The target is a cupin type-2 domain-containing protein from Alphaproteobacteria, or possibly one domain of it. Its binding site lies mostly on beta strands, bordered by loops, and mixes charged side chains with nonpolar ones.

Target sequence: MIKHFPEVQADPGVTRQVLSDSPDLMVVAFRFQAEGAEGKLHKHPHVQSTYVESGHFVFSVDGKSFEVSPGESFVIPSNAVHGCKCLEPGILIDTFAPRRDDFLMSNP

The starting binder, a nanobody (VHH): EVKLVESGGGLVQPGGSLRLSCAASGSNFSLIGFGWYRQTPGKQRDLVADISRGGVTFYGDSVKGRFTISRDNTKNTVYLQMNSLKPEDTAVYYCYGREKNRPKYWGQGTQVTVSS

Modelled complex:
Amino acid sequence: MIKHFPEVQADPGVTRQVLSDSPDLMVVAFRFQAEGAEGKLHKHPHVQSTYVESGHFVFSVDGKSFEVSPGESFVIPSNAVHGCKCLEPGILIDTFAPRRDDFLMSNP
Amino acid sequence: EVKLVESGGGLVQPGGSLRLSCAASGSNFSLIGFGWYRQTPGKQRDLVADISRGGVTFYGDSVKGRFTISRDNTKNTVYLQMNSLKPEDTAVYYCYGREKNRPKYWGQGTQVTVSS
Repeated sequence: MIKHFPEVQADPGVTRQVLSDSPDLMVVAFRFQAEGAEGKLHKHPHVQSTYVESGHFVFSVDGKSFEVSPGESFVIPSNAVHGCKCLEPGILIDTFAPRRDDFLMSNP
Repeated sequence: EVKLVESGGGLVQPGGSLRLSCAASGSNFSLIGFGWYRQTPGKQRDLVADISRGGVTFYGDSVKGRFTISRDNTKNTVYLQMNSLKPEDTAVYYCYGREKNRPKYWGQGTQVTVSS
């Protein structure tokens, strides 16, 4: 069964939308609308896999930087400090394990 | 299609400066993004810098604050200004251009050697 979640403002120029969830994992779309939009540096205990659906981005993960292109994917370990910058607008599909409960705040 | 030719490499003392140029020919320079990688013998390549078609820049952590990428759309040229050079910056530097959101066009590389 398909659940429909709202698209929510995240960082400036970036929205997020939960696509699916269970207690064990969550898939989220992050849509970057303009060159220069950033996912701010942060960390969380959830392991994250990021898949580039479209666009072009550069990531920093624990101080190491790399570019990513559509079709590429990588893992961000638990509690690794990470962020990104959009160089060409597009969409990142992030999978978190376990679920990001903080993304369900508006769920009654 | 795009052809890229790097120039400006050479030997320089620690603390010195170099400016690399990447001359692009063949089409839509203003519509594509560019960047620089470097390859050190025996090590994995490093992303040095990237500049979007609209001029948004990115720098690898090891060069941030010392290197500046820029582009001149009237000269179809991308530049990498390298200041405060260190021996660890010694590498072959490759210019690249993106197509369909991914690096596709590559130069032949230019050697930068930082040695006292």

Residues are numbered sequentially along each chain, not by an antibody scheme. Of the binder's three variable loops, CDR2 starts near target E35, K85 and L87, and CDR3 near target H56, E67, P70 and E88. All structures and binding outcomes here are computed predictions, not observations. Each candidate is made from, and compared with, the best design so far, called the template.

## Candidate 1: V56I

Binder V56, in CDR2, rests against target E35 and G36. Does V56I leave predicted binding intact?

No, it severely impairs it, and no reliable bound pose emerges. Isoleucine adds only one carbon, so the position seems sensitive to side-chain shape.

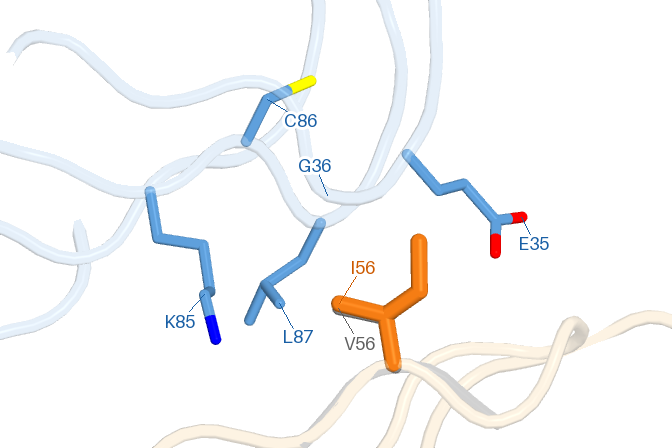
V56I laid onto the template's pose, with the old side chain gray, the new one orange, and target residues including E35 and G36 blue. Only one of the repeated predictions is pictured each time, with dashes for its possible hydrogen bonds; the text counts only contacts that most of the models share.

## Candidate 2: R53N

Binder R53, in CDR2, forms a salt bridge with target E35. True or false: R53N makes the nanobody a weaker binder in the model.

True, predicted binding becomes far weaker, and the binder cannot be placed with confidence. Asparagine is shorter and neutral, so losing the charge pair is a likely cause.

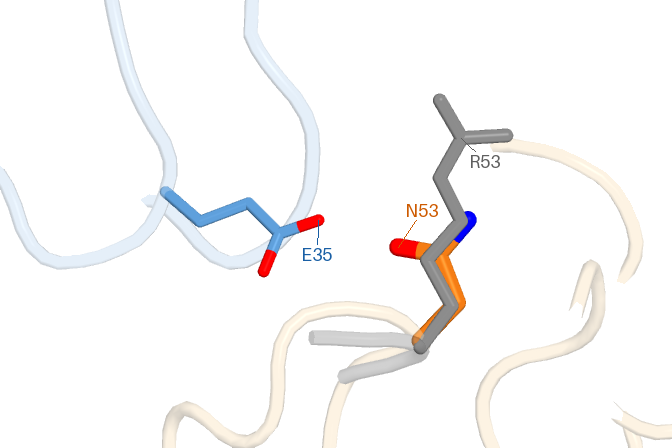
R53N laid onto the template's pose, beside target E35.

## Candidate 3: G54D, G55A, N101L, R102L

In CDR2, the backbone of binder G54 hydrogen-bonds to target E35, which binder G55 only grazes. In CDR3, N101 contacts target G55, H56, S69, P70 and E88, and R102 bonds to the backbone of target P70. True or false: these four changes strengthen predicted binding.

False; it gets much weaker, with no dependable pose. The leucines give up side-chain hydrogen bonding and the aspartate adds an acid near target E35, but this candidate cannot separate the effects.

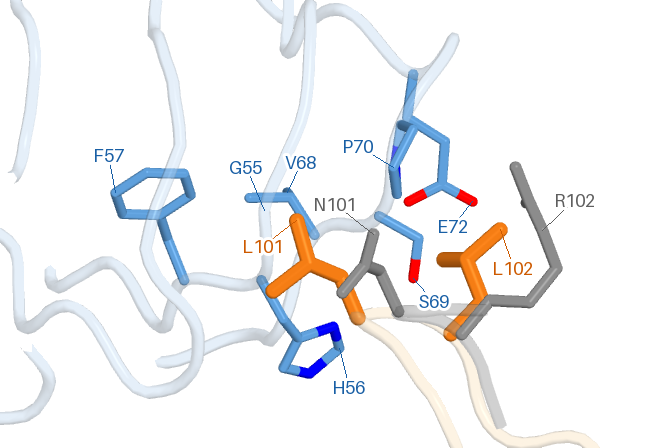
N101L and R102L laid onto the template's pose, near target H56, S69 and P70.

## Candidate 4: G33L

Binder G33, in CDR1, makes only glancing contact with target E88. Does modelled binding survive G33L intact?

No, it suffers badly, and the complex is left uncertain. Leucine may be too large for the space beside this loop.

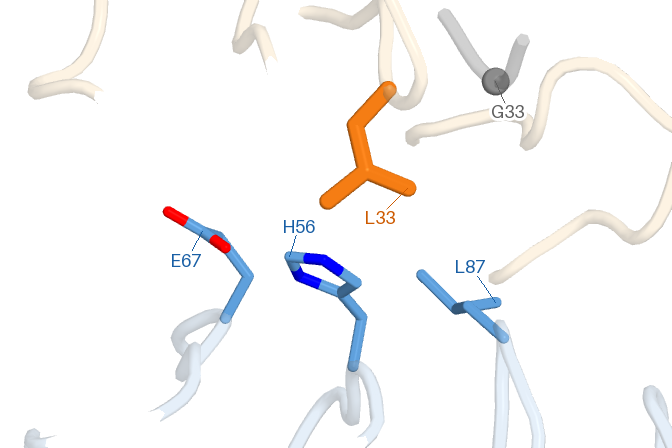
G33L with target H56, E67 and L87.

## Candidate 5: R102K

Binder R102 hydrogen-bonds to the backbone of target P70. True or false: R102K is predicted to make a weaker binder.

False, predicted binding becomes stronger, and this candidate becomes the template. K102 has no lasting target contact, but the pose shifts. Framework residues Y37 and L47 gain a bond to the target E67 backbone and contact with target S65, respectively. Binder R98 moves its packing from target E88 to L87, and binder N101 lets go of target G55 and H56. The benefit probably comes from this resettling.

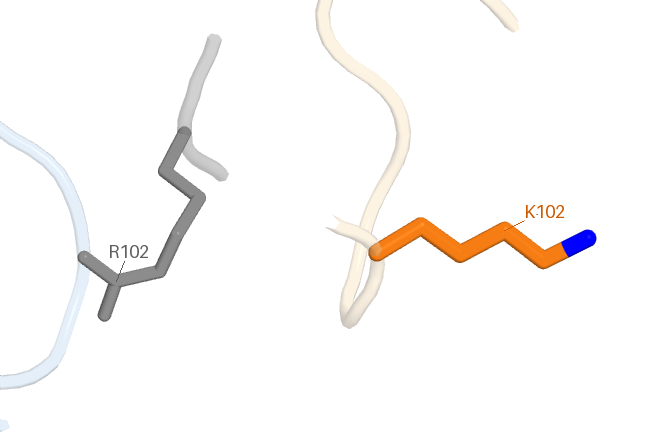
R102K, with the old binder laid onto the new pose and no target residue near enough to draw.

## Candidate 6: G54D

The backbone of binder G54 bonds to target E35. True or false: G54D alone strengthens computed binding.

False; it falls sharply, and no trustworthy pose remains. Aspartate may repel target E35, or the turn may need glycine's flexibility. This change could be enough to explain candidate 3, although the template differs.

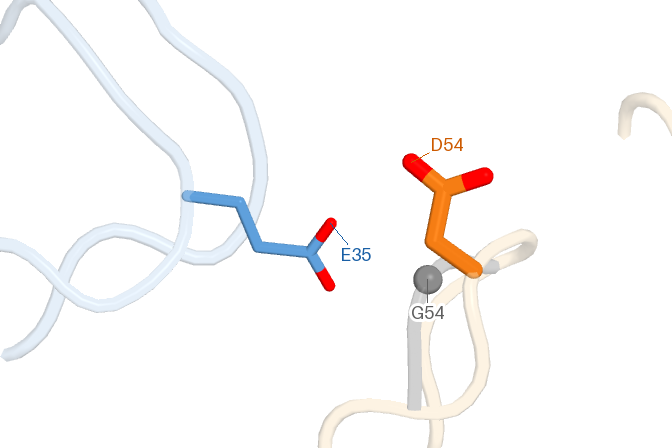
G54D beside target E35.

## Candidate 7: V56E

Binder V56 still lies against target E35 and G36. Does V56E leave predicted binding intact?

No, it impairs it. E56 forms a salt bridge with target K85 but sits close to the negative charge of target E35, which loses its bond to binder G54. Those costs appear to outweigh the gains, including a salt bridge from binder K104 to target E72.

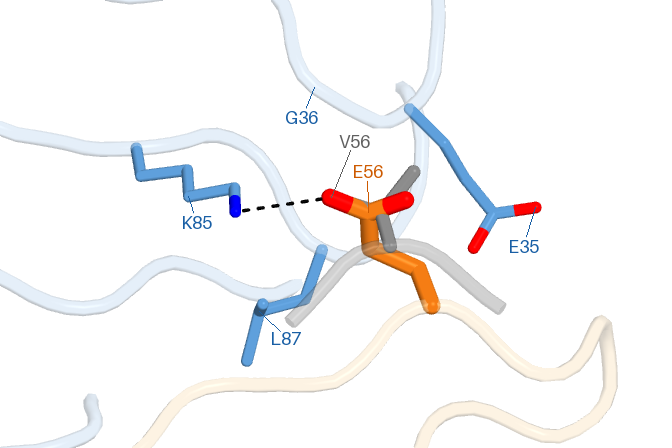
V56E among target E35, G36, K85 and L87.

## Candidate 8: V56L

V56L puts a longer, uncharged side chain in valine's place beside target E35 and G36. True or false: this weakens modelled binding.

True, it becomes far weaker. L56 touches target E35 and K85, and binder K104 again pairs with target E72. However, binder G54 and T57 lose their backbone bonds to target E35 and K85, suggesting that leucine's shape nudges CDR2 out of position.

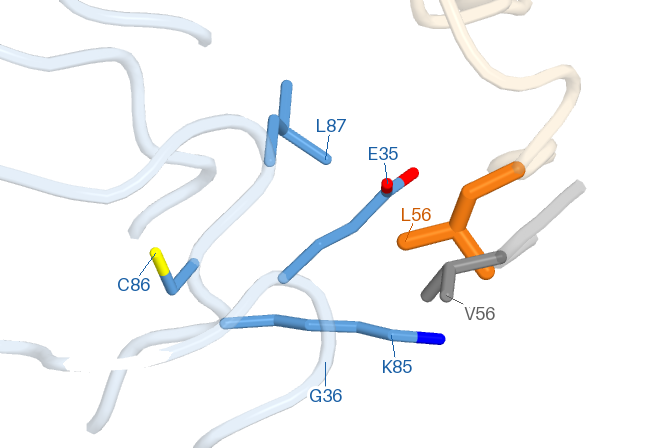
V56L with target E35, G36, K85, C86 and L87.

## Candidate 9: R98V

Binder R98, in CDR3, lies along target H56 and L87 and forms a salt bridge with E88. True or false: R98V strengthens predicted binding.

False; it gets much weaker, with no convincing placement of the binder. Valine has neither arginine's reach nor its charge, and both probably matter on this acidic surface.

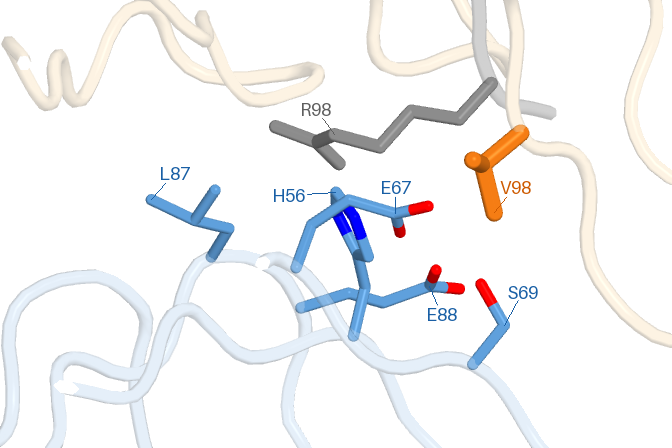
R98V near target H56, L87 and E88.

## Candidate 10: S52L

Binder S52, in CDR2, hydrogen-bonds to target E35. Does S52L preserve computed binding?

No, it greatly impairs it, and the pose becomes unreliable. Leucine removes the hydroxyl and adds bulk, either of which could unsettle the loop.

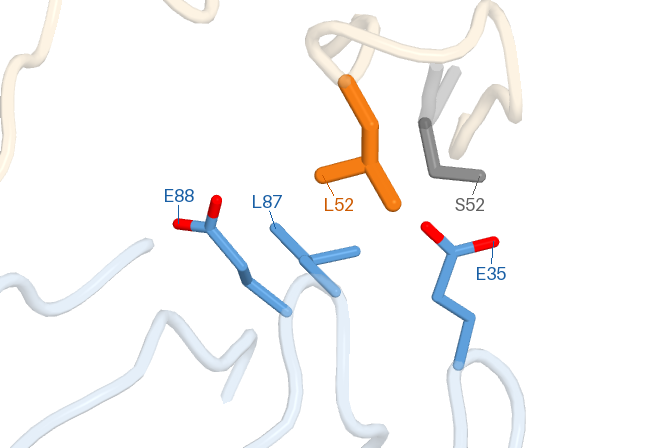
S52L with target E35, L87 and E88.

## Candidate 11: K104Y

Binder K104, in CDR3, lies against target E67 in a salt bridge and hydrogen-bonds to target S69. True or false: K104Y makes a weaker binder in the model.

True, predicted binding is far weaker, and no clear complex emerges. Tyrosine can form hydrogen bonds but is neutral, which points to a need for positive charge here.

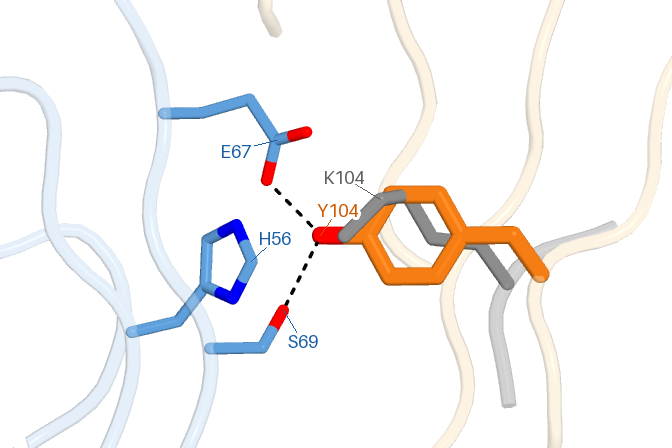
K104Y with target H56, E67 and S69.

## Candidate 12: F58W, Y96F, N101Y, K104R

Binder F58, in CDR2, covers target V58 and S65. In CDR3, Y96 touches target E67, N101 has no persistent contact, and K104 holds target E67 and S69. True or false: these four changes strengthen predicted binding.

True, it improves, and all four enter the template. W58 extends its contacts to target K85 and L87, F96 stays on E67, Y101 meets P70 and G71, and R104 forms salt bridges with E67 and E72. There are apparent costs: binder Y37 loses contacts with target E67, and binder D50 comes close to that like charge. Broader aromatic packing and arginine's wider charged group plausibly compensate, though no single change can take the credit.

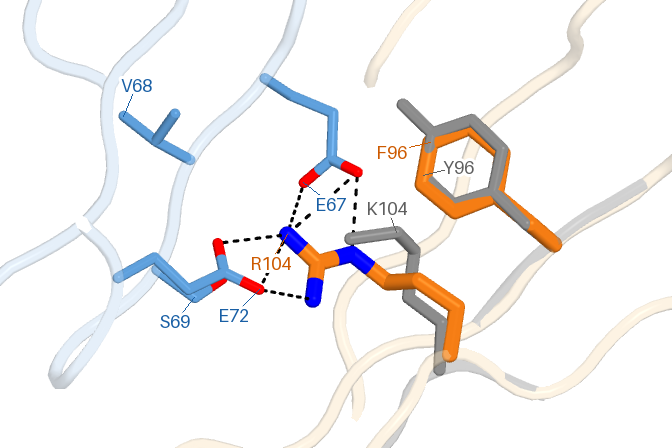
K104R and Y96F near target E67, V68, S69 and E72, with the old binder laid onto the new pose.

## Candidate 13: F96A

Binder F96 presses against target E67. Does F96A leave modelled binding intact?

No, it drops steeply, leaving no credible pose. Both tyrosine and phenylalanine make this contact, so the ring seems to matter more than the hydroxyl. Alanine probably leaves a gap.

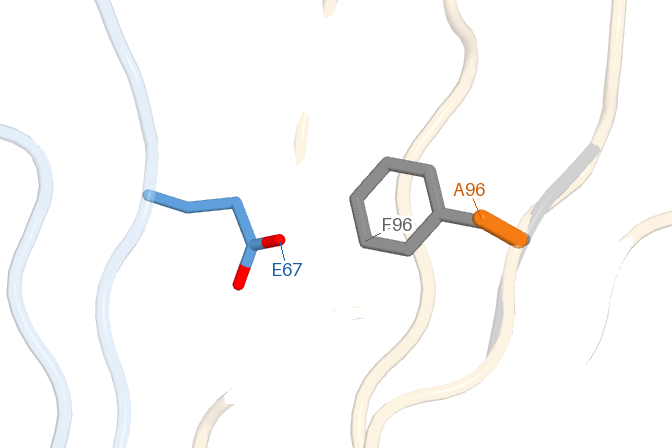
F96A laid onto the template's pose, beside target E67.

## Candidate 14: G33P

Binder G33 has no stable contact with the target in this template. True or false: G33P weakens predicted binding.

False, it becomes stronger, and P33 joins the template. Proline settles against target H56, which binder R98 releases. Binder Y37 gains a hydrogen bond to target E67, while binder L47 and D50 add packing on target S65 and E67, respectively. The compact ring may fit where leucine does not, and may also stiffen CDR1.

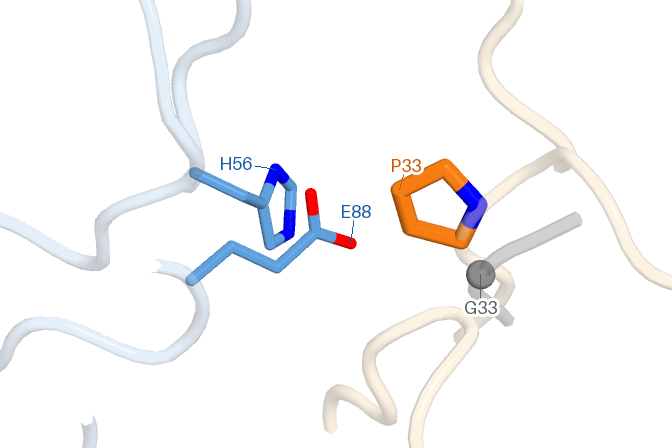
G33P with target H56 and E88.

## Candidate 15: P33L, V56T, T57S, Y101M

Binder P33 touches target H56, binder V56 touches target E35 and L87, and the binder T57 backbone bonds to target K85. Binder Y101 rests on target P70 and G71, with a backbone bond to P70. True or false: these four changes strengthen computed binding.

False; it gets far weaker. L33 adds contact with target E67, T56 bonds to E35, and S57 keeps the backbone bond. But M101 retains only packing on P70, and binder D50 loses contacts with target H56, V58 and E67. Leucine at 33 is a suspect, given candidate 4, but is not isolated here.

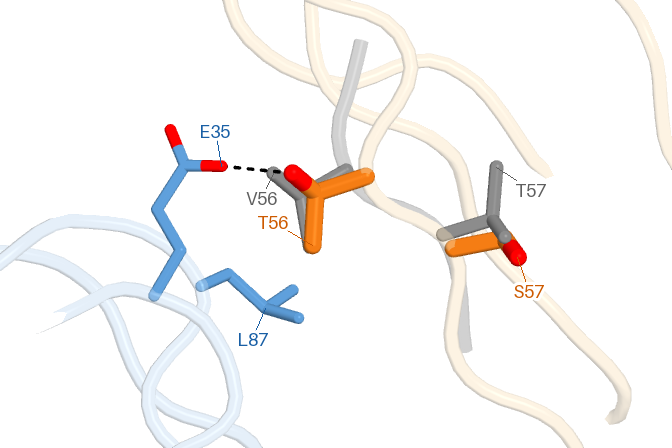
V56T and T57S with target E35 and L87.

## Candidate 16: P33V, F96I, Y101Q, R104K

Binder P33 meets target H56, F96 meets target E67, Y101 covers target P70 and G71, and R104 pairs with target E67 and E72. Do these four changes leave predicted binding intact?

No, they impair it severely. V33 touches target H56 and L87, but I96 hardly reaches E67, and Q101 and K104 make no sustained contact. Binder S52 and G54 regain bonds to target E35, apparently too little to offset the loosened CDR3. The blame cannot be assigned to one change.

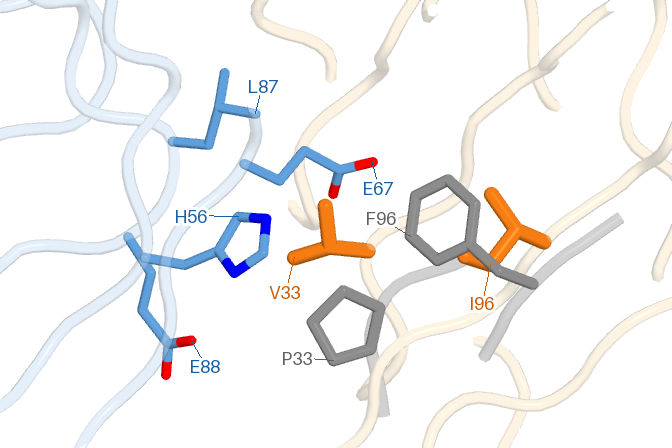
P33V and F96I with target H56, E67, L87 and E88.

## Candidate 17: V56F

Binder V56 sits against target E35 and L87. True or false: V56F is expected to make a weaker binder.

False; predicted binding barely shifts, and the template keeps valine. F56 adds contact with target G36 and K85, while binder T57 loses its backbone bond to K85, so gain and loss may cancel. Size alone evidently does not govern this position, though the template has changed since the earlier single substitutions.

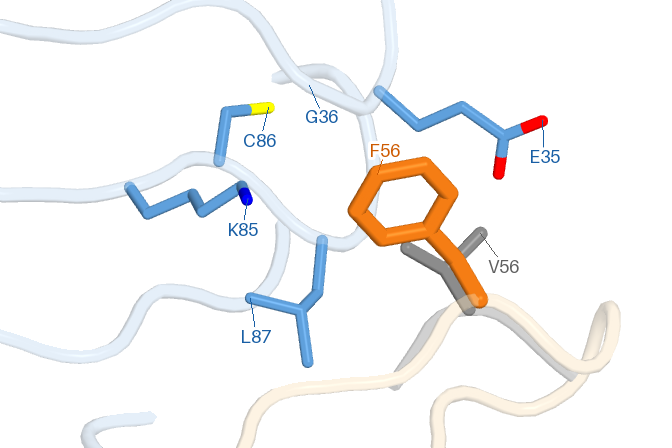
V56F with target E35, G36, K85, C86 and L87.

## The resulting design

The best design is candidate 14, carrying G33P, F58W, Y96F, N101Y, R102K and K104R. It is predicted to bind far better than the starting nanobody, with a confidently modelled interface.

Final sequence: EVKLVESGGGLVQPGGSLRLSCAASGSNFSLIPFGWYRQTPGKQRDLVADISRGGVTWYGDSVKGRFTISRDNTKNTVYLQMNSLKPEDTAVYYCFGREKYKPRYWGQGTQVTVSS

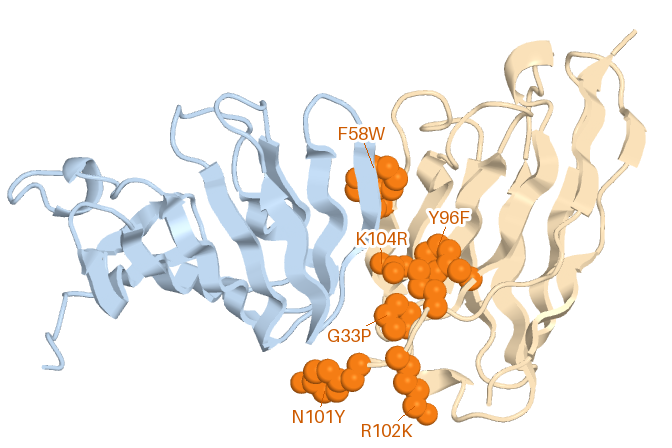
The whole final complex, with the target pale blue, the binder pale orange, and side chains that differ from the start as orange spheres.

## What this target wants

The predictions favor long, positive side chains facing the target's acids. In the final pose, binder R53 pairs with target E88, R98 with E72, and R104 with E67 and E72. They also favor aromatic packing: binder W58 over target V58, S65, K85 and L87, binder F96 against target E67, and binder Y101 on target P70 and G71. The support for W58 and Y101 comes only from combined changes.

Elsewhere on the binder, the model prefers compact proline at 33, lysine over arginine at 102, and small residues at 52 and 54. Nothing tested improves on valine at 56. Binder D50, the T57 backbone and framework residues Y37, D46 and L47 also hold the target, and look worth preserving.

The predictions argue against removing the positive charge at binder 53, 98 or 104, removing the ring at 96, placing acids at 54 or 56 near target E35, and putting leucine at 33, 52 or 56.